# Mutating a minibinder against a CHRD domain-containing protein

The target is a CHRD domain-containing protein from Phnomibacter.

Target sequence: MLRWRKYLSVALLGVLLVPSWNCKKAIENAQEDFVVSLITNNLWVITLYSENGTDQTALFNGYDFKFNKDLTVYGRIAGQPDAAGTWKGDAAAMTITSAFPNGPAPLSKLTGVWNITRTTLTSVKSTRTENGVVYNLDLQKK

Starting binder: SEEEEEEARQALKRSQLRALRKELREAEEDYAEIKADVKSQEDKDELQYLSAKMKFLRDVMAAIAAAP

Predicted starting complex, target first:
């Protein structure tokens, strides 16, 4: 059973089935609902954060992240108030945009547009390039 | 002609719906198999994924069926 490869077929199916502009919005809504359902039903932890290959994952030790259907996200660590941010998924672009505008360091490092490069049932790998710096961010279901 | 164009649109629509029904049926079969004997968190995660996939497929099929 090739369980982890199933995520890739959903994204491809959406692209292949948008031949008529009359149903494009309904299909885009279905794609967004699908992405929201997958992300918001779980807590997530960071398993990799790097800047130009320099691993800084330890900055996020003890944090988990709760994505909510109202497009809020909370970074949570024991002994601190939950840090509020926002998120937006775009299944057609294969991106997640997040913002922690008032978040404590290190959470401000997560602000930006993240390009999803791989997903499984339990993990997401992503990249961001900004001002010549290449970032990697990997998440795993807790 | 408009008649030939309409026939082509309906043939494409039928072909798309047929492919989606096959995908949906496969997902339903996988769901039922795993649901019958859930043993791990990985199984629970896959049931969650399959449930979302089935809803997605049904919504897309409904959108295509409703298109002119």
């Amino acid at each position: 059973m090739l369980r982890w490869r199933k995520y890739l077929s959903v994204a491809l199916l959406g692209v292949l089935l948008v031949p008529s502009w009359n149903c494009k919005k309904a299909i885009e809504n279905a794609q967004e609902d699908f992405v929201v359902s997958l992300i918001t039903n779980n807590l997530w932890v960071i398993t990799l954060y790097s800047e130009n290959g320099t691993d800084q994952t330890a900055l996020f030790n003890g944090y988990d992240f709760k994505f909510n259907k109202d497009l809020t996200v909370y970074g949570r660590i024991a002994g601190q108030p939950d840090a509020a941010g926002t998120w937006k998924g775009d299944a057609a672009a294969m991106t997640i945009t997040s913002a922690f505008p008032n978040g404590p360091a290190p959470l401000s490092k997560l602000t930006g547009v993240w390009n999803i490069t791989r997903t499984t049932l339990t993990s997401v790998k992503s990249t961001r390039t900004e001002n010549g710096v290449v970032y990697n961010l990997d998440l795993q279901k807790k | 002609s408009e008649e030939e164009e309409e026939e082509a649109r309906q043939a494409l629509k039928r072909s798309q719906l047929r492919a989606l029904r096959k995908e949906l049926r496969e997902a339903e079969e996988d769901y039922a198999e795993i649901k019958a004997d859930v043993k791990s968190q990985e199984d629970k995660d896959e049931l969650q994924y399959l449930s979302a996939k089935m809803k997605f497929l049904r919504d897309v099929m409904a959108a295509i069926a409703a298109a002119p």

All structures and outcomes here are a model's predictions, and none is a laboratory measurement.

## The middle of helix 2

The binder mutation F56Y leaves predicted binding about the same. Like phenylalanine, tyrosine rests against target A30, Q31 and F34, and it also reaches target L16. The ring seems to do the work, with little to gain from a hydroxyl. The starting design remains the running best.

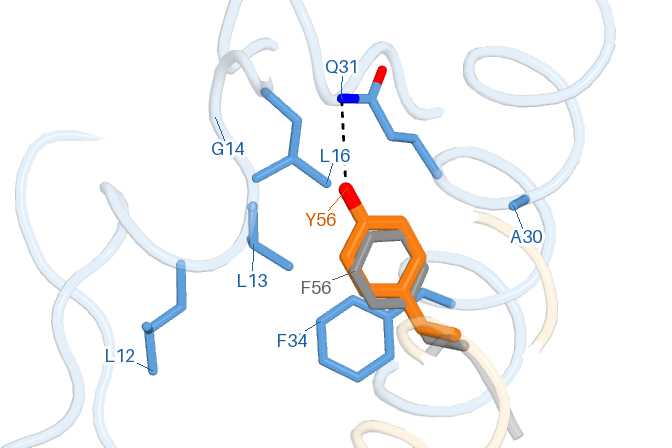
F56Y near target L16, A30, Q31 and F34, with the old side chain in gray, the new one in orange and target residues in blue. Only one of the repeated predictions is pictured each time, with dashes for its possible hydrogen bonds; the description keeps to bonds found in a majority of the models.

K53Y+L57I is favored by the calculation and becomes the running best. Binder K53 packs only against target F34, whereas tyrosine also covers target Y7, V10 and A11. A broad ring plausibly suits this nonpolar patch better than a charged chain. Position 57 makes no lasting contact either way, so K53Y is the likelier cause, though it is not tested alone.

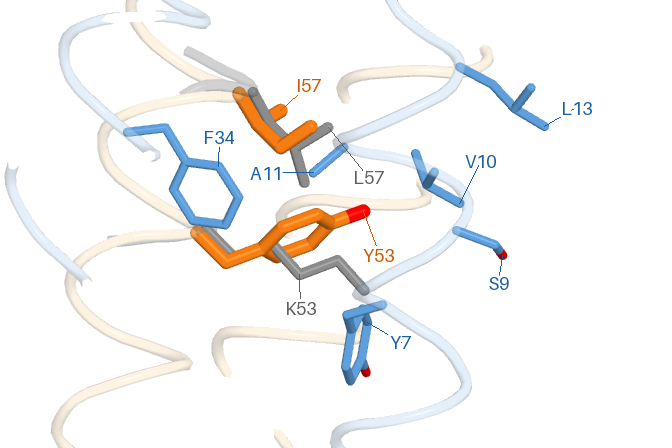
K53Y+L57I with target Y7, V10, A11 and F34.

## Around the target's R3 and Y7

By the model, E33D+L50R is less likely to bind. Binder L50 lies against target Y7, but arginine gives up that contact and brings a positive charge close to target R3, probably a repulsive pairing. The shorter D33 also loses glutamate's faint contact with that arginine. Neither mutation is kept.

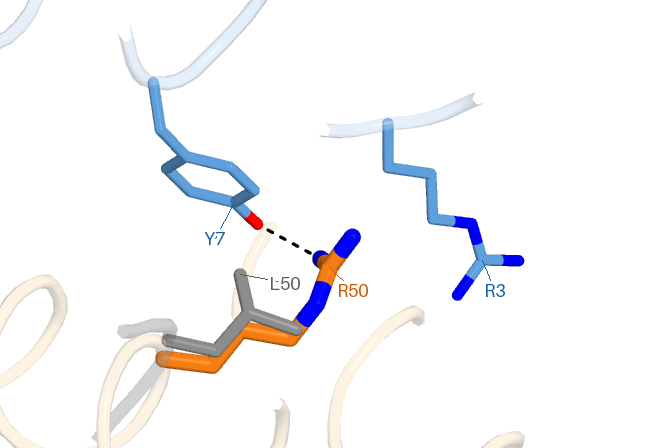
L50R beside target R3 and Y7.

I34D+V60I is predicted to diminish binding and is dropped. Aspartate loses the packing of binder I34 against target R3, so an opposite charge does not guarantee a salt bridge. Binder I60 keeps valine's contact with target I27 and adds A30. However, the pose shifts and binder Q48 loses its hydrogen bonds to target N41 and N42. Either mutation could be responsible.

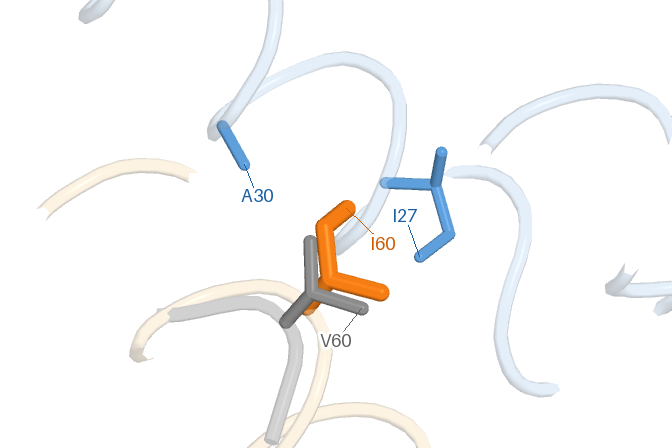
V60I next to target I27 and A30.

Y53D is strongly disfavored by the calculation, and the model can no longer place the binder reliably. The mutation removes the ring covering target Y7, V10, A11 and F34. A carboxylate there would probably shed water without finding a compensating charge. The binder keeps Y53.

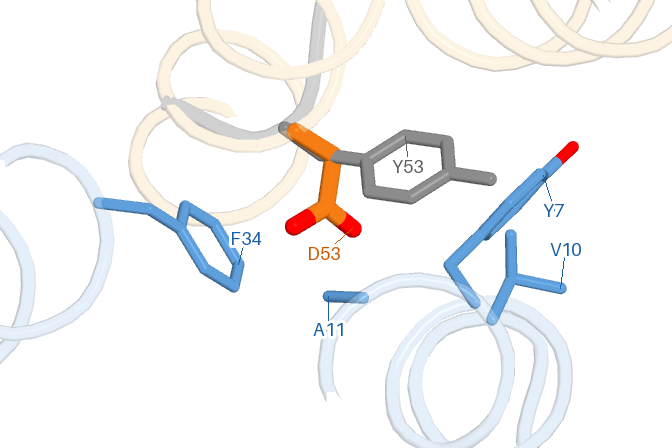
Y53D laid onto the earlier design's pose, with target Y7, V10, A11 and F34.

## The binder's C-terminal end

A63G is inferior by the score, so alanine stays. Binder A63 only grazes target C23, A26 and I27. Glycine loses the last of these, and the packing of binder V60 on target I27 and binder Y53 on target F34 also disappears. Glycine's flexibility may loosen the helix, which would explain effects beyond one missing methyl group.

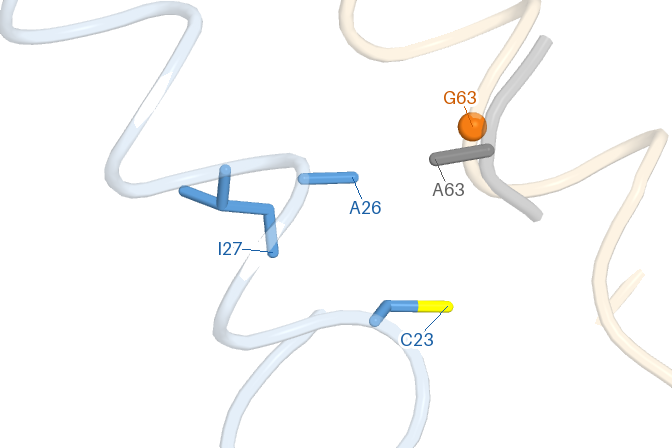
A63G opposite target C23, A26 and I27.

With A67M, the predicted stability of the complex is essentially unchanged. Methionine turns a glancing contact with target C23 into real packing, but a contact made from a terminal loop may be too mobile to matter much. The running best retains alanine.

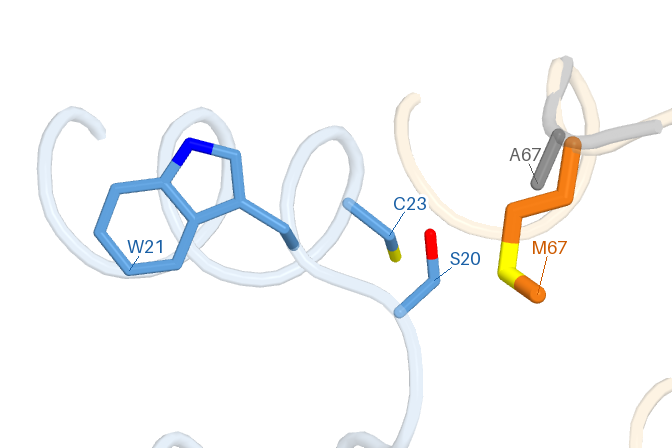
A67M near target S20, W21 and C23.

## Facing the target's F34

L12I+F56W is predicted to destabilize the complex severely, and is discarded. In the running best, binder L12 touches target P19, while binder F56 sits against target A11, A30, Q31 and F34. The mutant has no trustworthy pose. Tryptophan may be too bulky for a site that accepts tyrosine, but the branched isoleucine could also disturb helix 1.

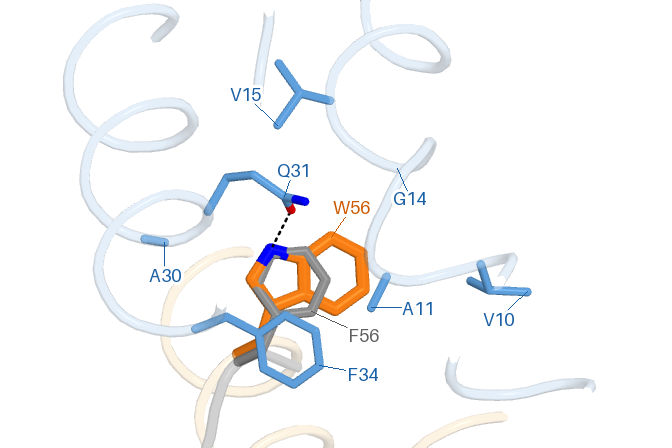
F56W among target V10, A11, A30, Q31 and F34.

A52F is predicted to boost binding greatly and becomes the running best. Alanine reaches only target F34, while phenylalanine extends across F34, S37, L38 and N41, successive turns of one target helix. The ring appears to fill space that alanine leaves empty. Because this mutation comes alone, the gain can be assigned to it.

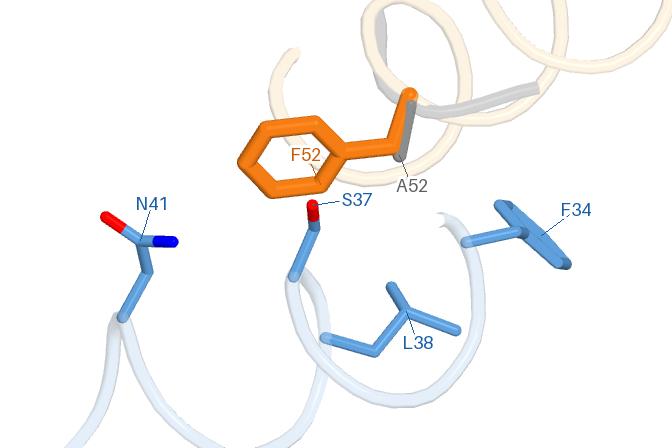
A52F against target F34, S37, L38 and N41.

The calculation heavily disfavors F52Y+Y53L+F56L, which yields no dependable pose and is set aside. All three original binder rings pack against target F34. The mutant adds a hydroxyl to one and replaces the others with smaller leucines. This probably dismantles an aromatic cluster, although the individual costs cannot be separated.

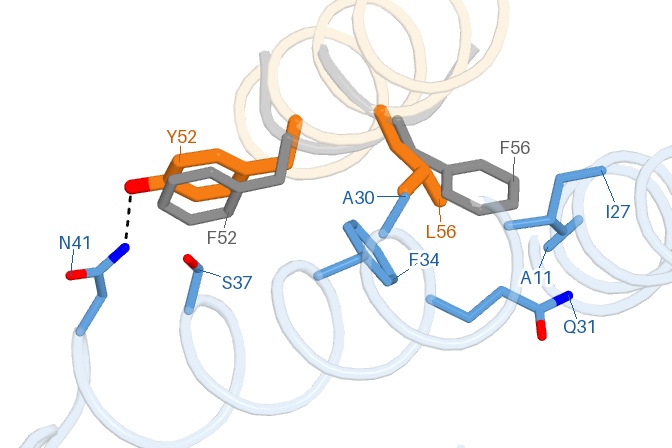
F52Y and F56L with target A11, A30, Q31, F34, S37 and N41.

## The start of helix 2

Q16L+E42I+D45Y is superior by the score, and all three mutations enter the running best. Binder Y45 keeps aspartate's contacts with target L121 and T122, adds packing against target K141 and hydrogen-bonds to the backbone of target K142. Binder L16 loses glutamine's hydrogen bond to the backbone of target L17, and position 42 remains at the fringe of the interface. The contacts point to Y45 as the main contributor, without proving it.

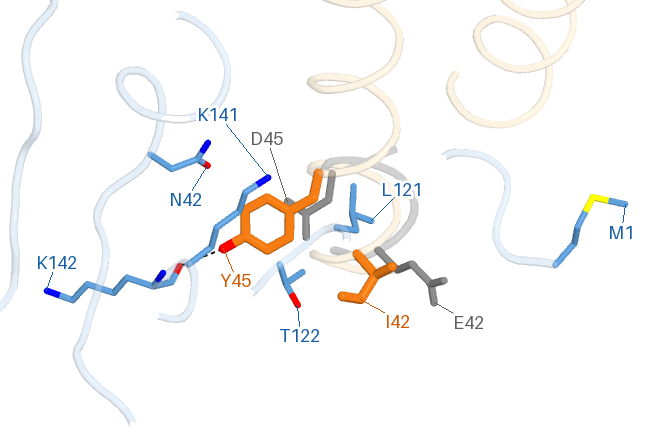
D45Y and E42I near target L121, T122, K141 and K142.

Y45Q makes the binder less likely to bind, by the model. Glutamine still packs against target L121 and T122 and forms hydrogen bonds with target N42 and K141. Yet it loses the packing along that lysine and the bond to the target K142 backbone. Tyrosine's combination of a broad surface and a polar tip seems more valuable, and it stays.

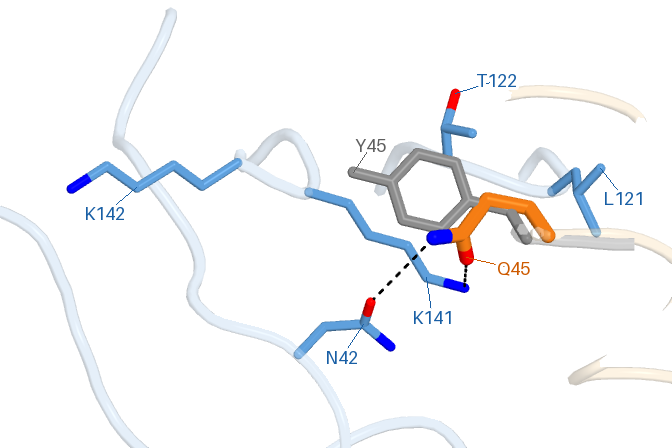
Y45Q with target N42, L121, T122, K141 and K142.

E46W is predicted to diminish binding sharply, leaving the pose unresolved. Binder E46 only brushes target R3 and L121, so its contacts do not explain so large a loss. Either the added bulk or the missing charge could matter. The mutation is not retained.

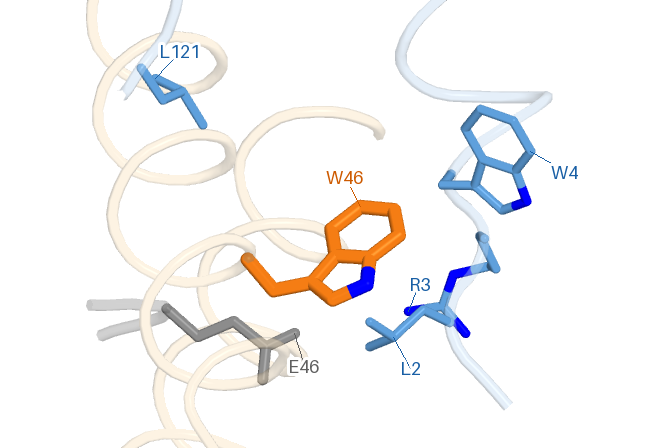
E46W near target L2, R3, W4 and L121.

E46L is likewise far inferior by the score, again without a credible pose. Since the smaller leucine fares badly too, tryptophan's bulk is unlikely to be the whole explanation. Both mutations remove a negative charge near target R3, with which binder E46 forms a salt bridge in some other designs. Attraction to this basic region may help orient the binder. Glutamate stays.

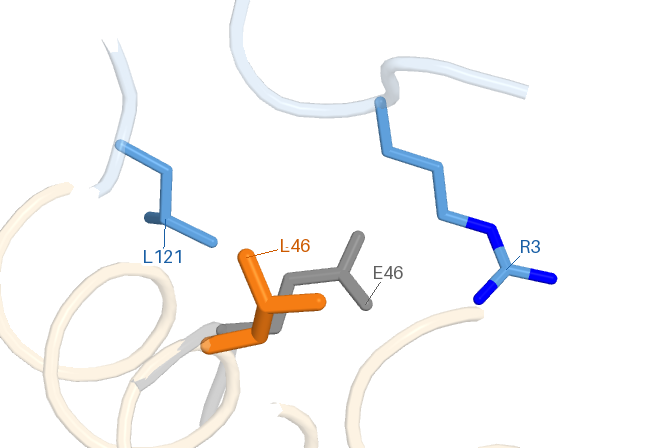
E46L laid onto the earlier design's pose, beside target R3 and L121.

## Between the target's Y7 and F34

Y49F+Y53L is predicted to destabilize the complex and is not carried forward. Binder F49 preserves tyrosine's packing against target W4, F34, L38 and L121, and adds Y7. Binder L53 touches target Y7 and F34 but cannot make tyrosine's hydrogen bond to the Y7 backbone. That lost bond is a plausible cause, although binder Q48 also loses its bond to the target N41 backbone.

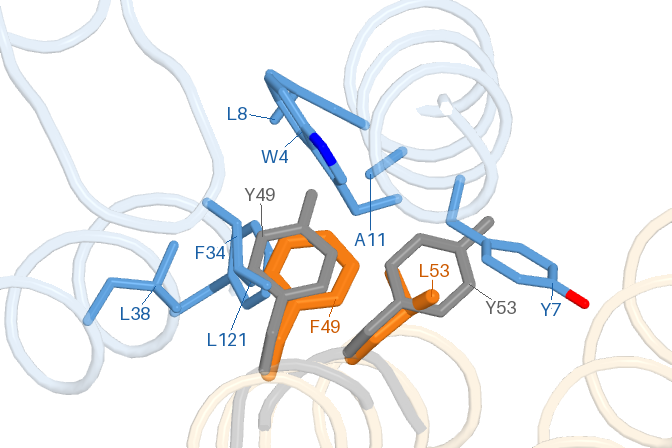
Y49F+Y53L with target W4, Y7, F34, L38 and L121.

D30S+Y53V is much less likely to bind, by the model, and the running best stands. Binder S30 gains a hydrogen bond to target Y7, where aspartate has no stable contact. Binder V53 touches target Y7 and F34, but the backbone bonds made by binder Y53 and Q48 are gone again. Valine is small and a poor helix former, which may deepen the loss, though D30S could contribute too.

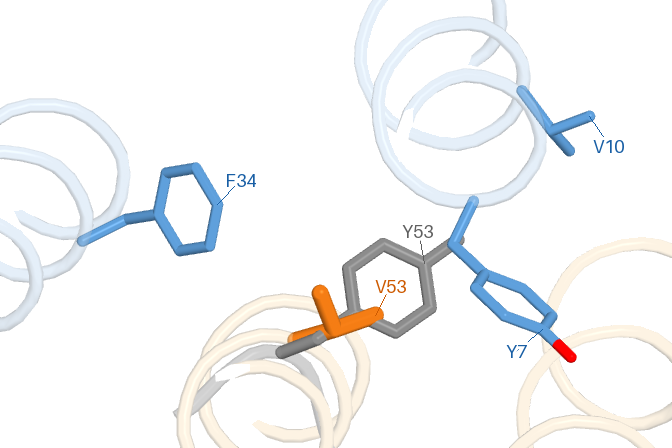
Y53V beside target Y7, V10 and F34.

## The whole interface

The best design overall carries Q16L+E42I+D45Y+A52F+K53Y+L57I. The calculation favors it strongly over the start, and its interface is predicted with confidence.

Final binder: SEEEEEEARQALKRSLLRALRKELREAEEDYAEIKADVKSQIDKYELQYLSFYMKFIRDVMAAIAAAP

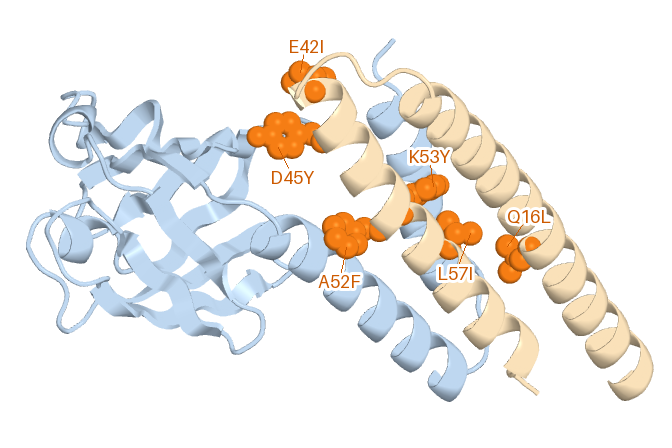
The final complex, with the target in pale blue, the binder in pale orange and side chains that differ from the start as orange spheres.

The predictions favor a binder whose helix 2 surrounds target F34 with aromatic rings at positions 49, 52, 53 and 56. Phenylalanine at 52 gives the clearest gain. Position 53 does best as tyrosine, which both packs and bonds to the target backbone, while 56 accepts phenylalanine or tyrosine.

Around this core, the model prefers binder Y45 against the target's C-terminus and glutamate at 46 near target R3. The final design also uses binder Q48 to hydrogen-bond with target N41 and N42, binder E33 and I34 to engage target R3, and binder V60 to pack against target I27.

The calculations argue against aspartate at binder position 53, hydrophobic replacements at 46 and glycine at 63. Evidence from combined mutations also cautions against leucine or valine at 53, tryptophan or leucine at 56, and a positive charge facing target R3.